The target is a DivIVA domain-containing protein from Agrococcus, possibly just one domain of it. The site is mostly helical and combines an acidic stretch with a few hydrophobic side chains and flanking arginines.

Target sequence: MLTADDVISARFATTRFGPGYDMDAVDDFLDRVARTLRAYAEHDGDGIELLAADIPAQRFSVTTFREGYAQLEVDDFLDRAETALRALEAAALRGPAGA

The starting design, a 94-residue minibinder: SDILDELLEVLRKVSPKYAHYVIKFRKLLRKARGDPELAREIRERLRRIIEELRRIAAASDSGELDPEEVAEQAAKVADEMDELLRESERRLAQ

Backbone model:
């Protein structure tokens, strides 16, 4: 399962001559994903900032004529993050605290 | 290994809840690429932060610090990271 450390250490190819996602916007969103995954790992309900549904709703500006993150790599990674958050949400509903 | 990989490793060991700061510093260093003096200052302060985290880890391993003391010292390092971020972002905005 994708962890907070996996998100923090993630690296994506960059684009120079073609569309890519705005790197600052992607990093800002990954910071929120990492903090949310950490909150689950530490059982800190107040630290949960994102729902799994927020991931497919997230939009990033597309770069033109400047460096950006490769869109397919970011999309693929965020699909893994959504899957991890859905599993954690489901487990929280069945967990001891949720019983 | 680069400085952000080192920072992640020590944060994971000392206080994982602050490990996401690595993403904040990745963004900061990318923005500072156009200001070599600022980039050098950021890296220099990050190295000192890494050294402090290593000292906290060693003190924890030796029993000199208990878990509550480790958490308190890690929180002070997090305050230092916040200050570095604020100062650097303000200088980039000038």
């Amino acid at each position: 399962m994708l962890t907070a450390d996996d998100v923090i250490s993630a690296r994506f190819a960059t684009t120079r001559f073609g569309p890519g996602y705005d790197m600052d916007a992607v990093d800002d969103f990954l910071d929120r994903v990492a903090r949310t995954l950490r909150a689950y790992a530490e059982h800190d309900g107040d630290g949960i900032e994102l729902l799994a549904a927020d991931i497919p709703a997230q939009r990033f500006s597309v770069t033109t004529f400047r460096e950006g993150y490769a869109q397919l790599e970011v999309d693929d990674f965020l699909d893994r993050a959504e899957t991890a958050l859905r599993a954690l949400e489901a487990a929280a509903l069945r967990g001891p605290a949720g019983a | 290994s680069d400085i952000l990989d080192e920072l992640l490793e020590v944060l994971r060991k000392v206080s994982p809840k602050y490990a996401h700061y690595v993403i904040k510093f990745r963004k900061l260093l990318r923005k500072a690429r156009g200001d070599p003096e600022l980039a050098r200052e950021i890296r220099e302060r990050l190295r000192r932060i890494i050294e402090e985290l290593r000292r906290i880890a060693a003190a924890s391993d030796s029993g000199e610090l208990d878990p509550e003391e480790v958490a308190e010292q890690a929180a002070k390092v997090a305050d230092e990271m916040d200050e570095l971020l604020r100062e650097s972002e303000r200088r980039l905005a000038q």

All structures and binding effects here are computed predictions, not measurements. Each replacement is made in the binder, and each mutant is compared with the template, meaning the best design so far.

## Mutant 1: Arg48Glu

Arg48 sits on the binder's third helix and has no lasting contact with the target. In the model, Arg48Glu seems to bind about as strongly as the template, so it is not adopted. The glutamate doesn't engage the target either, which probably explains why the charge reversal is tolerated.

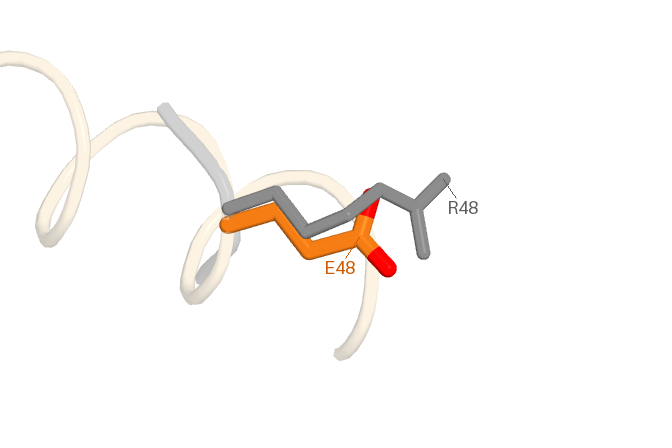
Arg48Glu, with the old side chain gray and the new one orange; target residues, blue in other close-ups, are too distant to draw. The close-ups each come from a single predicted structure, whose polar contacts are dashed; the text follows the consensus of the predictions, so the two can differ.

## Mutant 2: His20Gln

His20, on the second helix, hydrogen-bonds to the target's Asp31 and rests against its Arg35. If His20Gln is introduced, binding is predicted to weaken, so histidine stays.

Glutamine keeps those partners and adds target Ile8, Ala34 and the Asp31 backbone. Elsewhere, though, binder Ile23, Lys24 and Arg30 lose their respective contacts with target Leu30, Asp31 and the Met23 backbone. Those losses may outweigh the local gains.

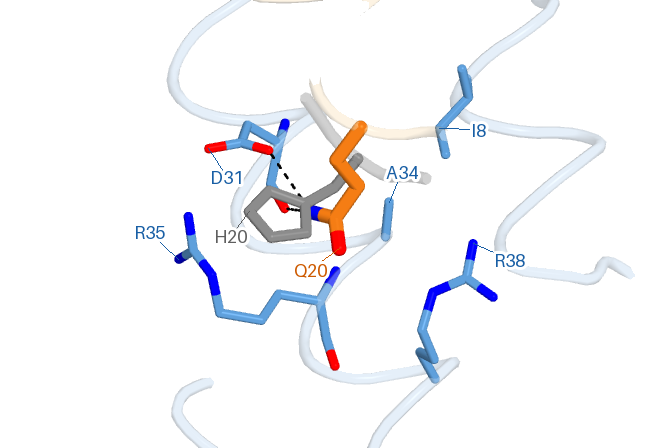
His20Gln beside target Ile8, Asp31, Ala34, Arg35 and Arg38.

## Mutant 3: Lys24Leu

Lys24, one turn further along, forms a salt bridge with target Asp31. The Lys24Leu variant is a keeper: it is predicted to bind better and becomes the template.

Leucine lies against Asp31 instead. An exposed salt bridge often earns little in water, and leucine's less flexible, helix-friendly side chain may be the better bargain here.

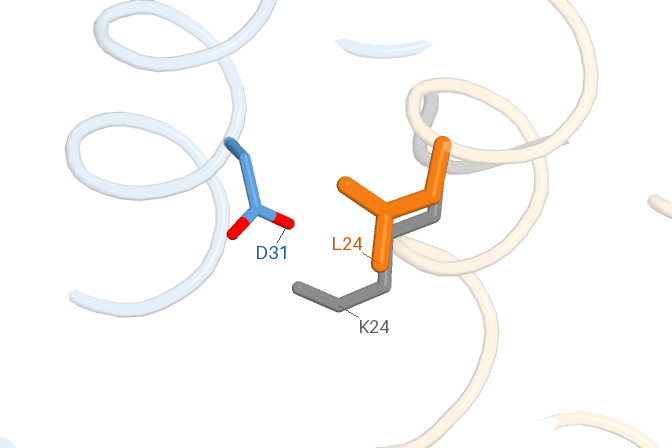
Lys24Leu beside target Asp31.

## Mutant 4: Arg48Glu

Arg48Glu is now tried with Leu24 in place, where Arg48 still has no stable target partner. Predicted affinity shows no real departure from the template, which is retained. Once more the glutamate stays clear of the interface.

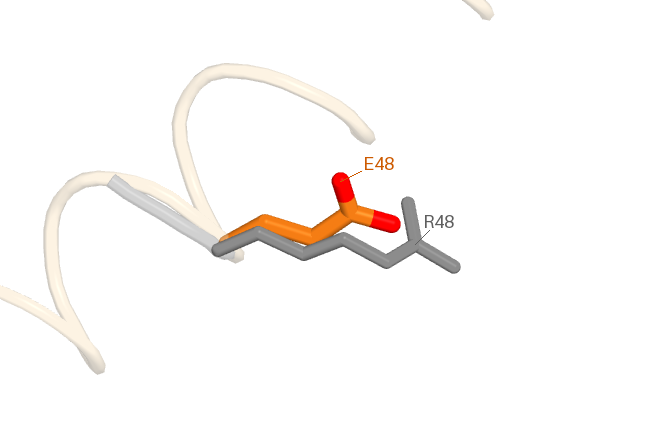
Arg48Glu, with no target residue near enough to draw.

## Mutant 5: Arg55Glu

Arg55 is another third-helix residue that doesn't engage the target. It seems from the prediction that Arg55Glu binds about as well as the template, and arginine stays. Glutamate finds no partner, suggesting that charge at this spot matters little.

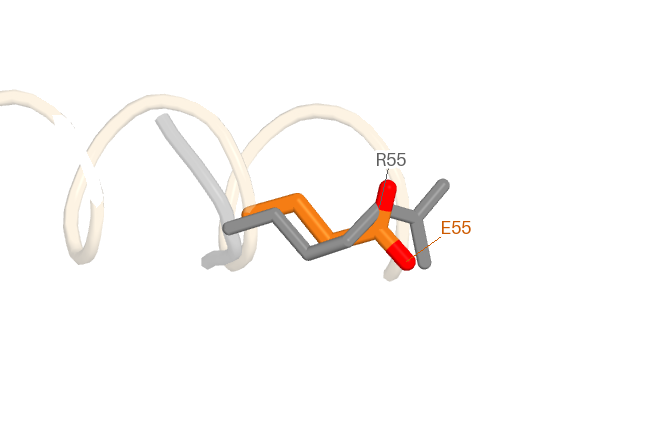
Arg55Glu, with no target residue in drawing range.

## Mutant 6: Lys27Arg

Lys27, on the second helix, leans on target Asp24 and pairs with the charge of Asp28. With Lys27Arg introduced, binding is expected to weaken sharply, and the template stands.

Arginine keeps both the packing and the salt bridge, so the contacts don't explain the loss. Even a conservative replacement can be costly.

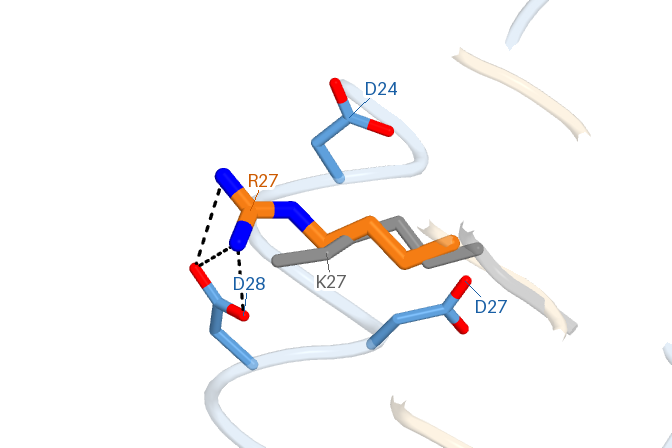
Lys27Arg among target Asp24, Asp27 and Asp28.

## Mutant 7: Leu8Phe

The binder's Leu8, on its first helix, makes a hydrophobic contact with the target's Ile8. The Leu8Phe variant is one to keep, with far better predicted binding, and Phe8 joins Leu24 in the template.

The ring holds on to target Ile8 and extends to target Asp5. Its broad face probably buries more of this patch than leucine can.

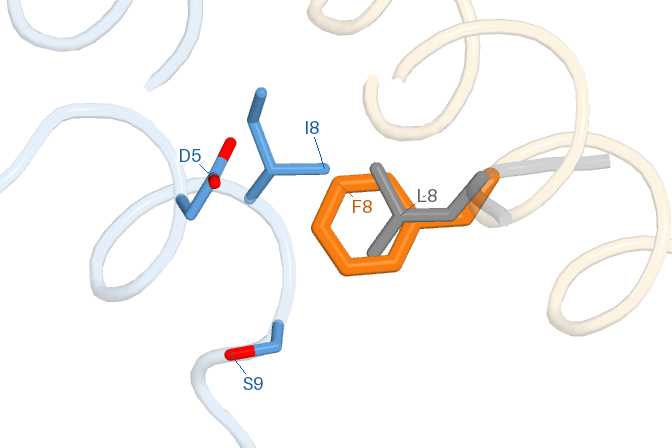
Leu8Phe beside target Asp5, Ile8 and Ser9.

## Mutant 8: Asp2Gly

Asp2 lies in the binder's N-terminal loop. It forms a salt bridge with target Arg11 in the starting design but has no persistent contact in the current template. The affinity prediction for Asp2Gly is essentially unchanged, so aspartate stays. Glycine picks up no partner, and the position appears to contribute little.

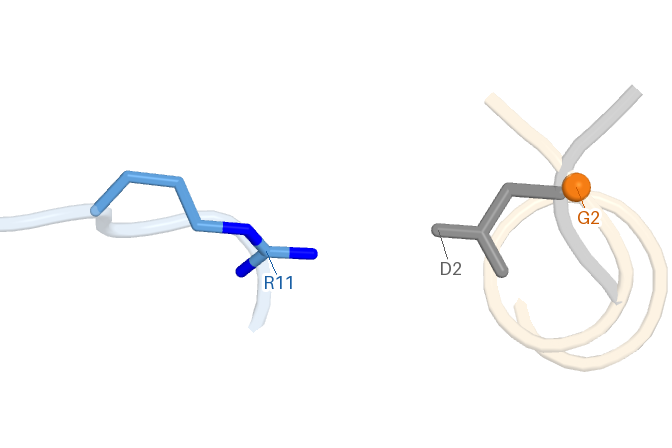
Asp2Gly near target Arg11.

## Mutant 9: Lys27His

In this template, Lys27 lies along target Asp24, Asp27 and Asp28, with a salt bridge to the last. As modelled, Lys27His seems to bind far less strongly and is discarded.

Histidine touches target Met23 and hydrogen-bonds to Asp24 and Asp27, but gives up Asp28. Among other shifts, binder Arg26 loses its salt bridge to Asp27, and binder Arg30 its bond to the Met23 backbone. A shorter, mostly neutral ring probably suits this acidic patch poorly, though the arginine result shows that charge alone isn't enough.

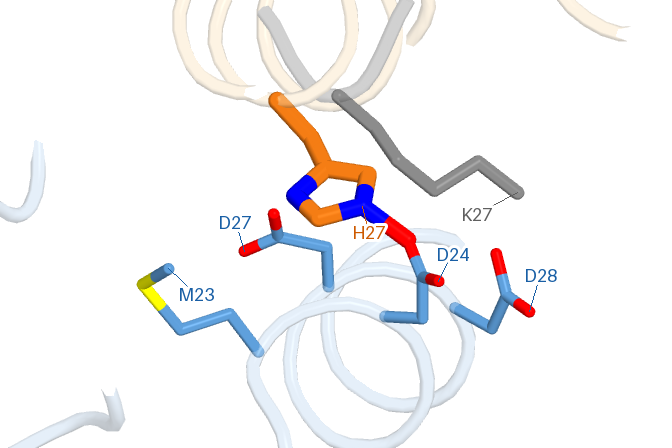
Lys27His with target Met23, Asp24, Asp27 and Asp28.

## Mutant 10: Phe8Arg

Phe8 covers the target's Asp5 and Ile8. If Phe8Arg goes in, modelled binding weakens, so the ring stays.

Arginine forms a salt bridge with target Asp5 and lies against Ile8 and Ser9. That looks attractive, but a flexible, charged chain is probably a poorer cover for isoleucine than an aromatic ring.

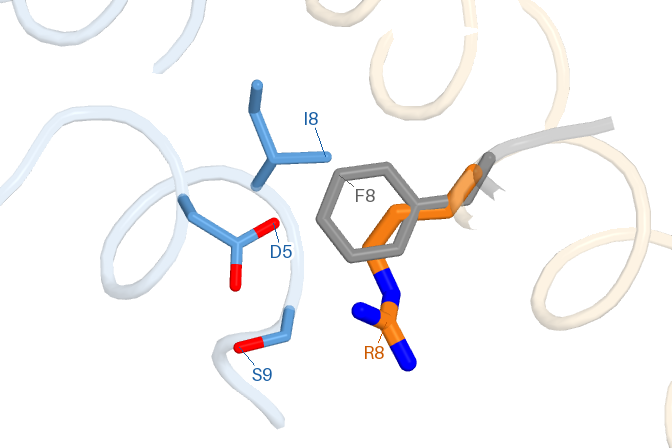
Phe8Arg with target Asp5, Ile8 and Ser9.

## Mutant 11: Lys17Glu

Lys17, early in the second helix, only grazes target Arg38 and Glu42. The Lys17Glu variant is one to drop, as it is predicted to bind worse.

The new carboxylate sits near Glu42, so repulsion is the likely cause. Binder Lys27 also loses its packing against target Asp27.

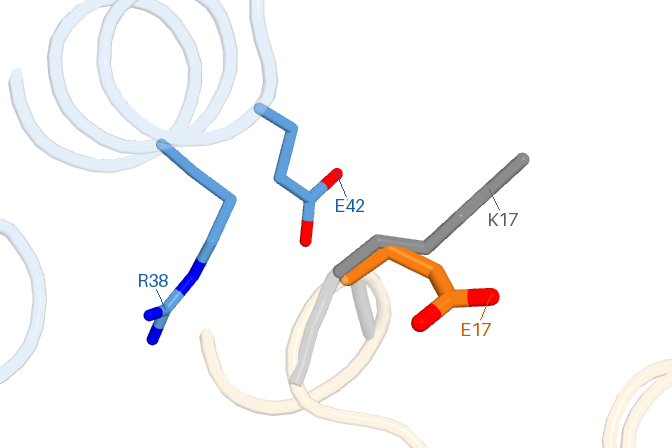
Lys17Glu near target Arg38 and Glu42.

## Mutant 12: Arg30Phe

Arg30, on the second helix, forms salt bridges with target Asp24 and Asp27, rests on Met23, and hydrogen-bonds to Tyr69 and the Met23 backbone. Predicted affinity for Arg30Phe shows a steep decline, and the template is retained.

The mutant cannot be placed reliably on the target, so its contacts are unknown. Phenylalanine has neither charge nor side-chain hydrogen-bond donors, and presumably cannot sustain that network.

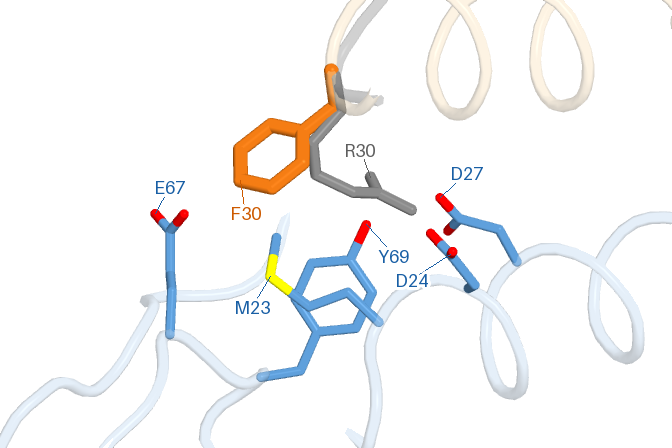
Arg30Phe overlaid on the template's pose, with target Met23, Asp24, Asp27, Glu67 and Tyr69.

## Mutant 13: Arg30Met

Here methionine replaces the arginine that links target Met23, Asp24, Asp27 and Tyr69. In the model, Arg30Met seems to bind far less strongly and is set aside. Methionine merely brushes target Glu67, suggesting that length and flexibility cannot stand in for the guanidinium group.

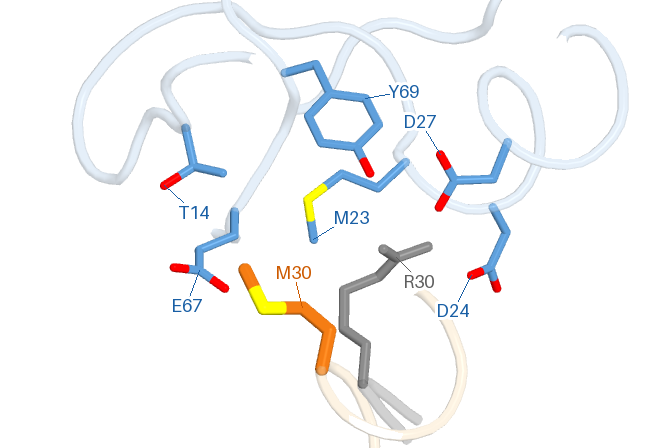
Arg30Met with target Thr14, Met23, Asp24, Asp27, Glu67 and Tyr69.

## Mutant 14: Ala19Ile

Ala19, on the second helix, makes only glancing contact with target Ile8 and Arg38. If Ala19Ile is introduced, binding is predicted to weaken greatly, so alanine stays.

Isoleucine does settle against Ile8, but binder Pro16 stops packing against target Arg38, and binder His20 loses its hydrogen bond to Asp31 and its contact with Arg35. The extra bulk may wedge this end of the helix away.

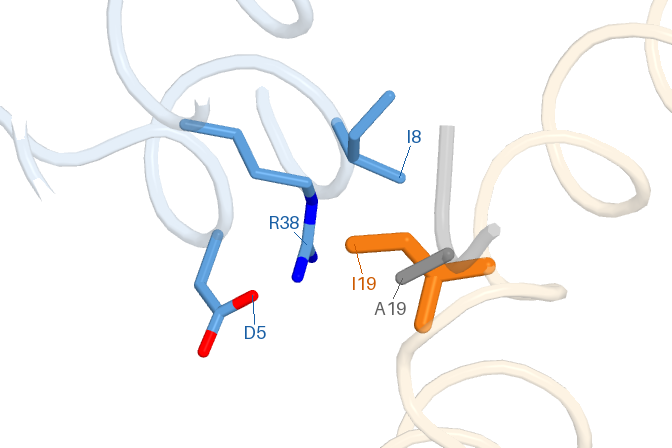
Ala19Ile beside target Asp5, Ile8 and Arg38.

## Mutant 15: Arg30Thr

Threonine puts a small polar group where Arg30 reaches target Asp24, Asp27, Met23 and Tyr69. The Arg30Thr variant is dropped, with far worse computed binding.

Only a faint touch on Met23 remains, and binder Lys31 loses its contact with Asp24. Threonine is probably too short, besides lacking the charge.

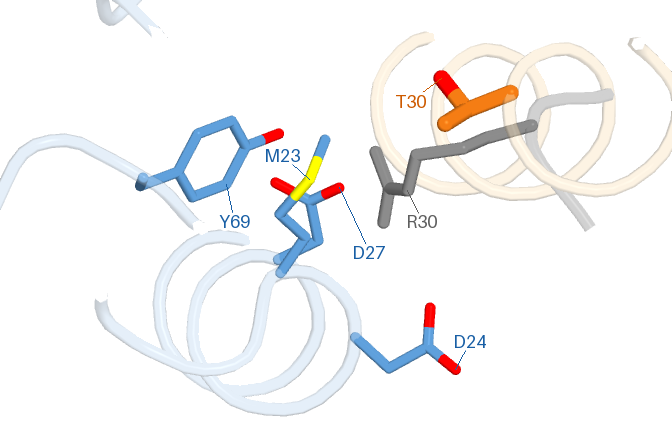
Arg30Thr with target Met23, Asp24, Asp27 and Tyr69.

## Mutant 16: Phe8Val

Phe8Val exchanges the ring lying over target Asp5 and Ile8 for a small, branched hydrophobe. Predicted affinity falls far below the template's, and Phe8 is retained.

Valine scarcely reaches Ile8, and a new hydrogen bond from binder Arg12 to target Ser9 doesn't compensate. Together with the leucine comparison, this suggests that size matters alongside hydrophobicity.

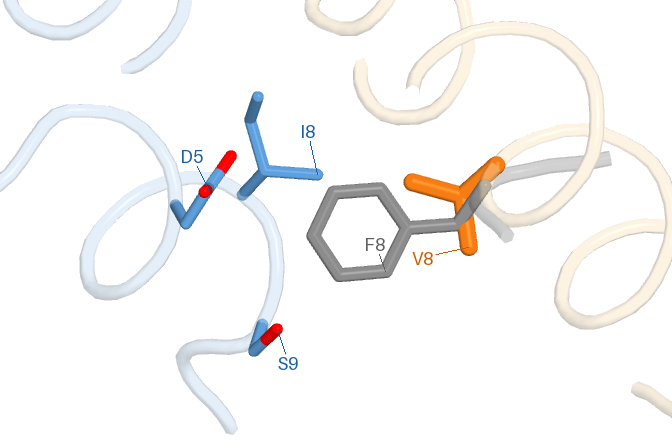
Phe8Val beside target Asp5, Ile8 and Ser9.

## Mutant 17: Arg30Tyr

Tyrosine brings a ring and a hydroxyl to Arg30's place among target Met23, Asp24, Asp27 and Tyr69. It seems from the prediction that Arg30Tyr binds far less strongly, so arginine stays. No dependable bound arrangement emerges, but a neutral hydroxyl is plausibly a poor substitute for a cation beside these aspartates.

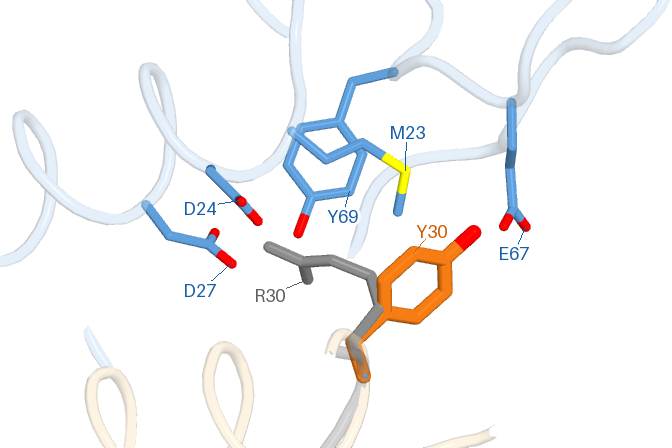
Arg30Tyr overlaid on the template's pose, with target Met23, Asp24, Asp27, Glu67 and Tyr69.

## Mutant 18: Arg30Ala

Alanine leaves a methyl group where Arg30 engages the target's aspartates, Met23 and Tyr69. If Arg30Ala is made, binding is expected to weaken severely, and the template stands. Alanine holds no lasting contact, which suggests that losing arginine's interactions is costly even with no bulky substitute to accommodate.

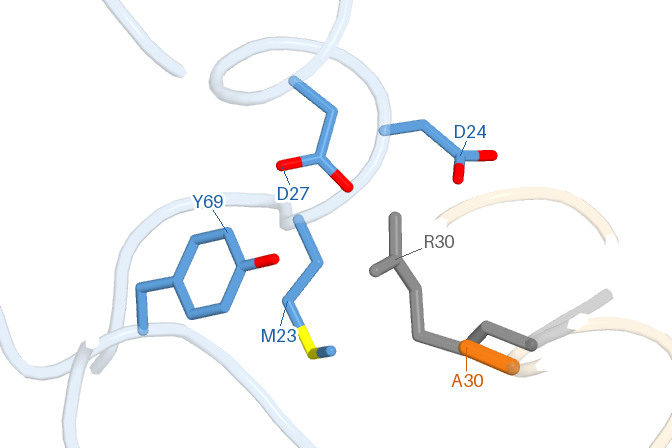
Arg30Ala with target Met23, Asp24, Asp27 and Tyr69.

## Mutant 19: Ala19Leu

Ala19, just skimming target Ile8 and Arg38, now becomes leucine. The Ala19Leu variant is one to drop, predicted to bind far worse.

Leucine meets Ile8, but binder Pro16 loses its packing and backbone hydrogen bond with Arg38, and binder Arg12 loses its salt bridge to target Asp5. Since differently branched side chains fare alike, bulk is the likely problem.

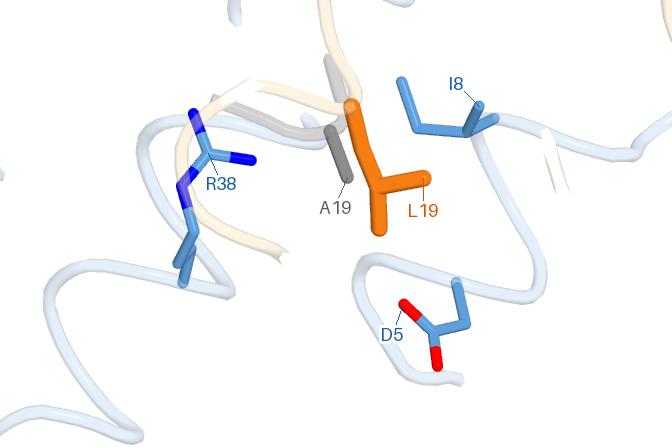
Ala19Leu beside target Asp5, Ile8 and Arg38.

## What this target wants

The best design is Leu8Phe/Lys24Leu, with a confidently modelled interface and far better predicted binding than the start.

Final sequence: SDILDELFEVLRKVSPKYAHYVILFRKLLRKARGDPELAREIRERLRRIIEELRRIAAASDSGELDPEEVAEQAAKVADEMDELLRESERRLAQ

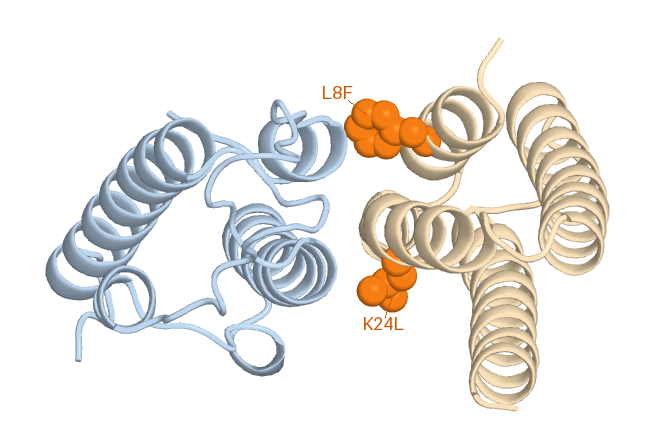
The final complex, with the target pale blue, the binder pale orange, and the Phe8 and Leu24 side chains as orange spheres.

The predictions favor a binder whose second helix presents specific basic side chains to the target's Asp24, Asp27 and Asp28: arginine at position 30 and lysine at 27. Binder Arg26 also pairs with Asp27, while binder Val22 and Ile23 sit against target Ile8, though no mutant tests these positions.

They also favor a large aromatic ring at binder position 8 to cover target Ile8 and Asp5, leucine over lysine at 24, histidine over glutamine at 20, and a small residue at 19. Positions 2, 48 and 55 appear indifferent to the replacements tried. For predicted binding, the things to avoid are replacing Arg30 or Lys27, adding bulk at 19, putting a small or charged residue at 8, and placing a negative charge at 17, next to the target's Glu42.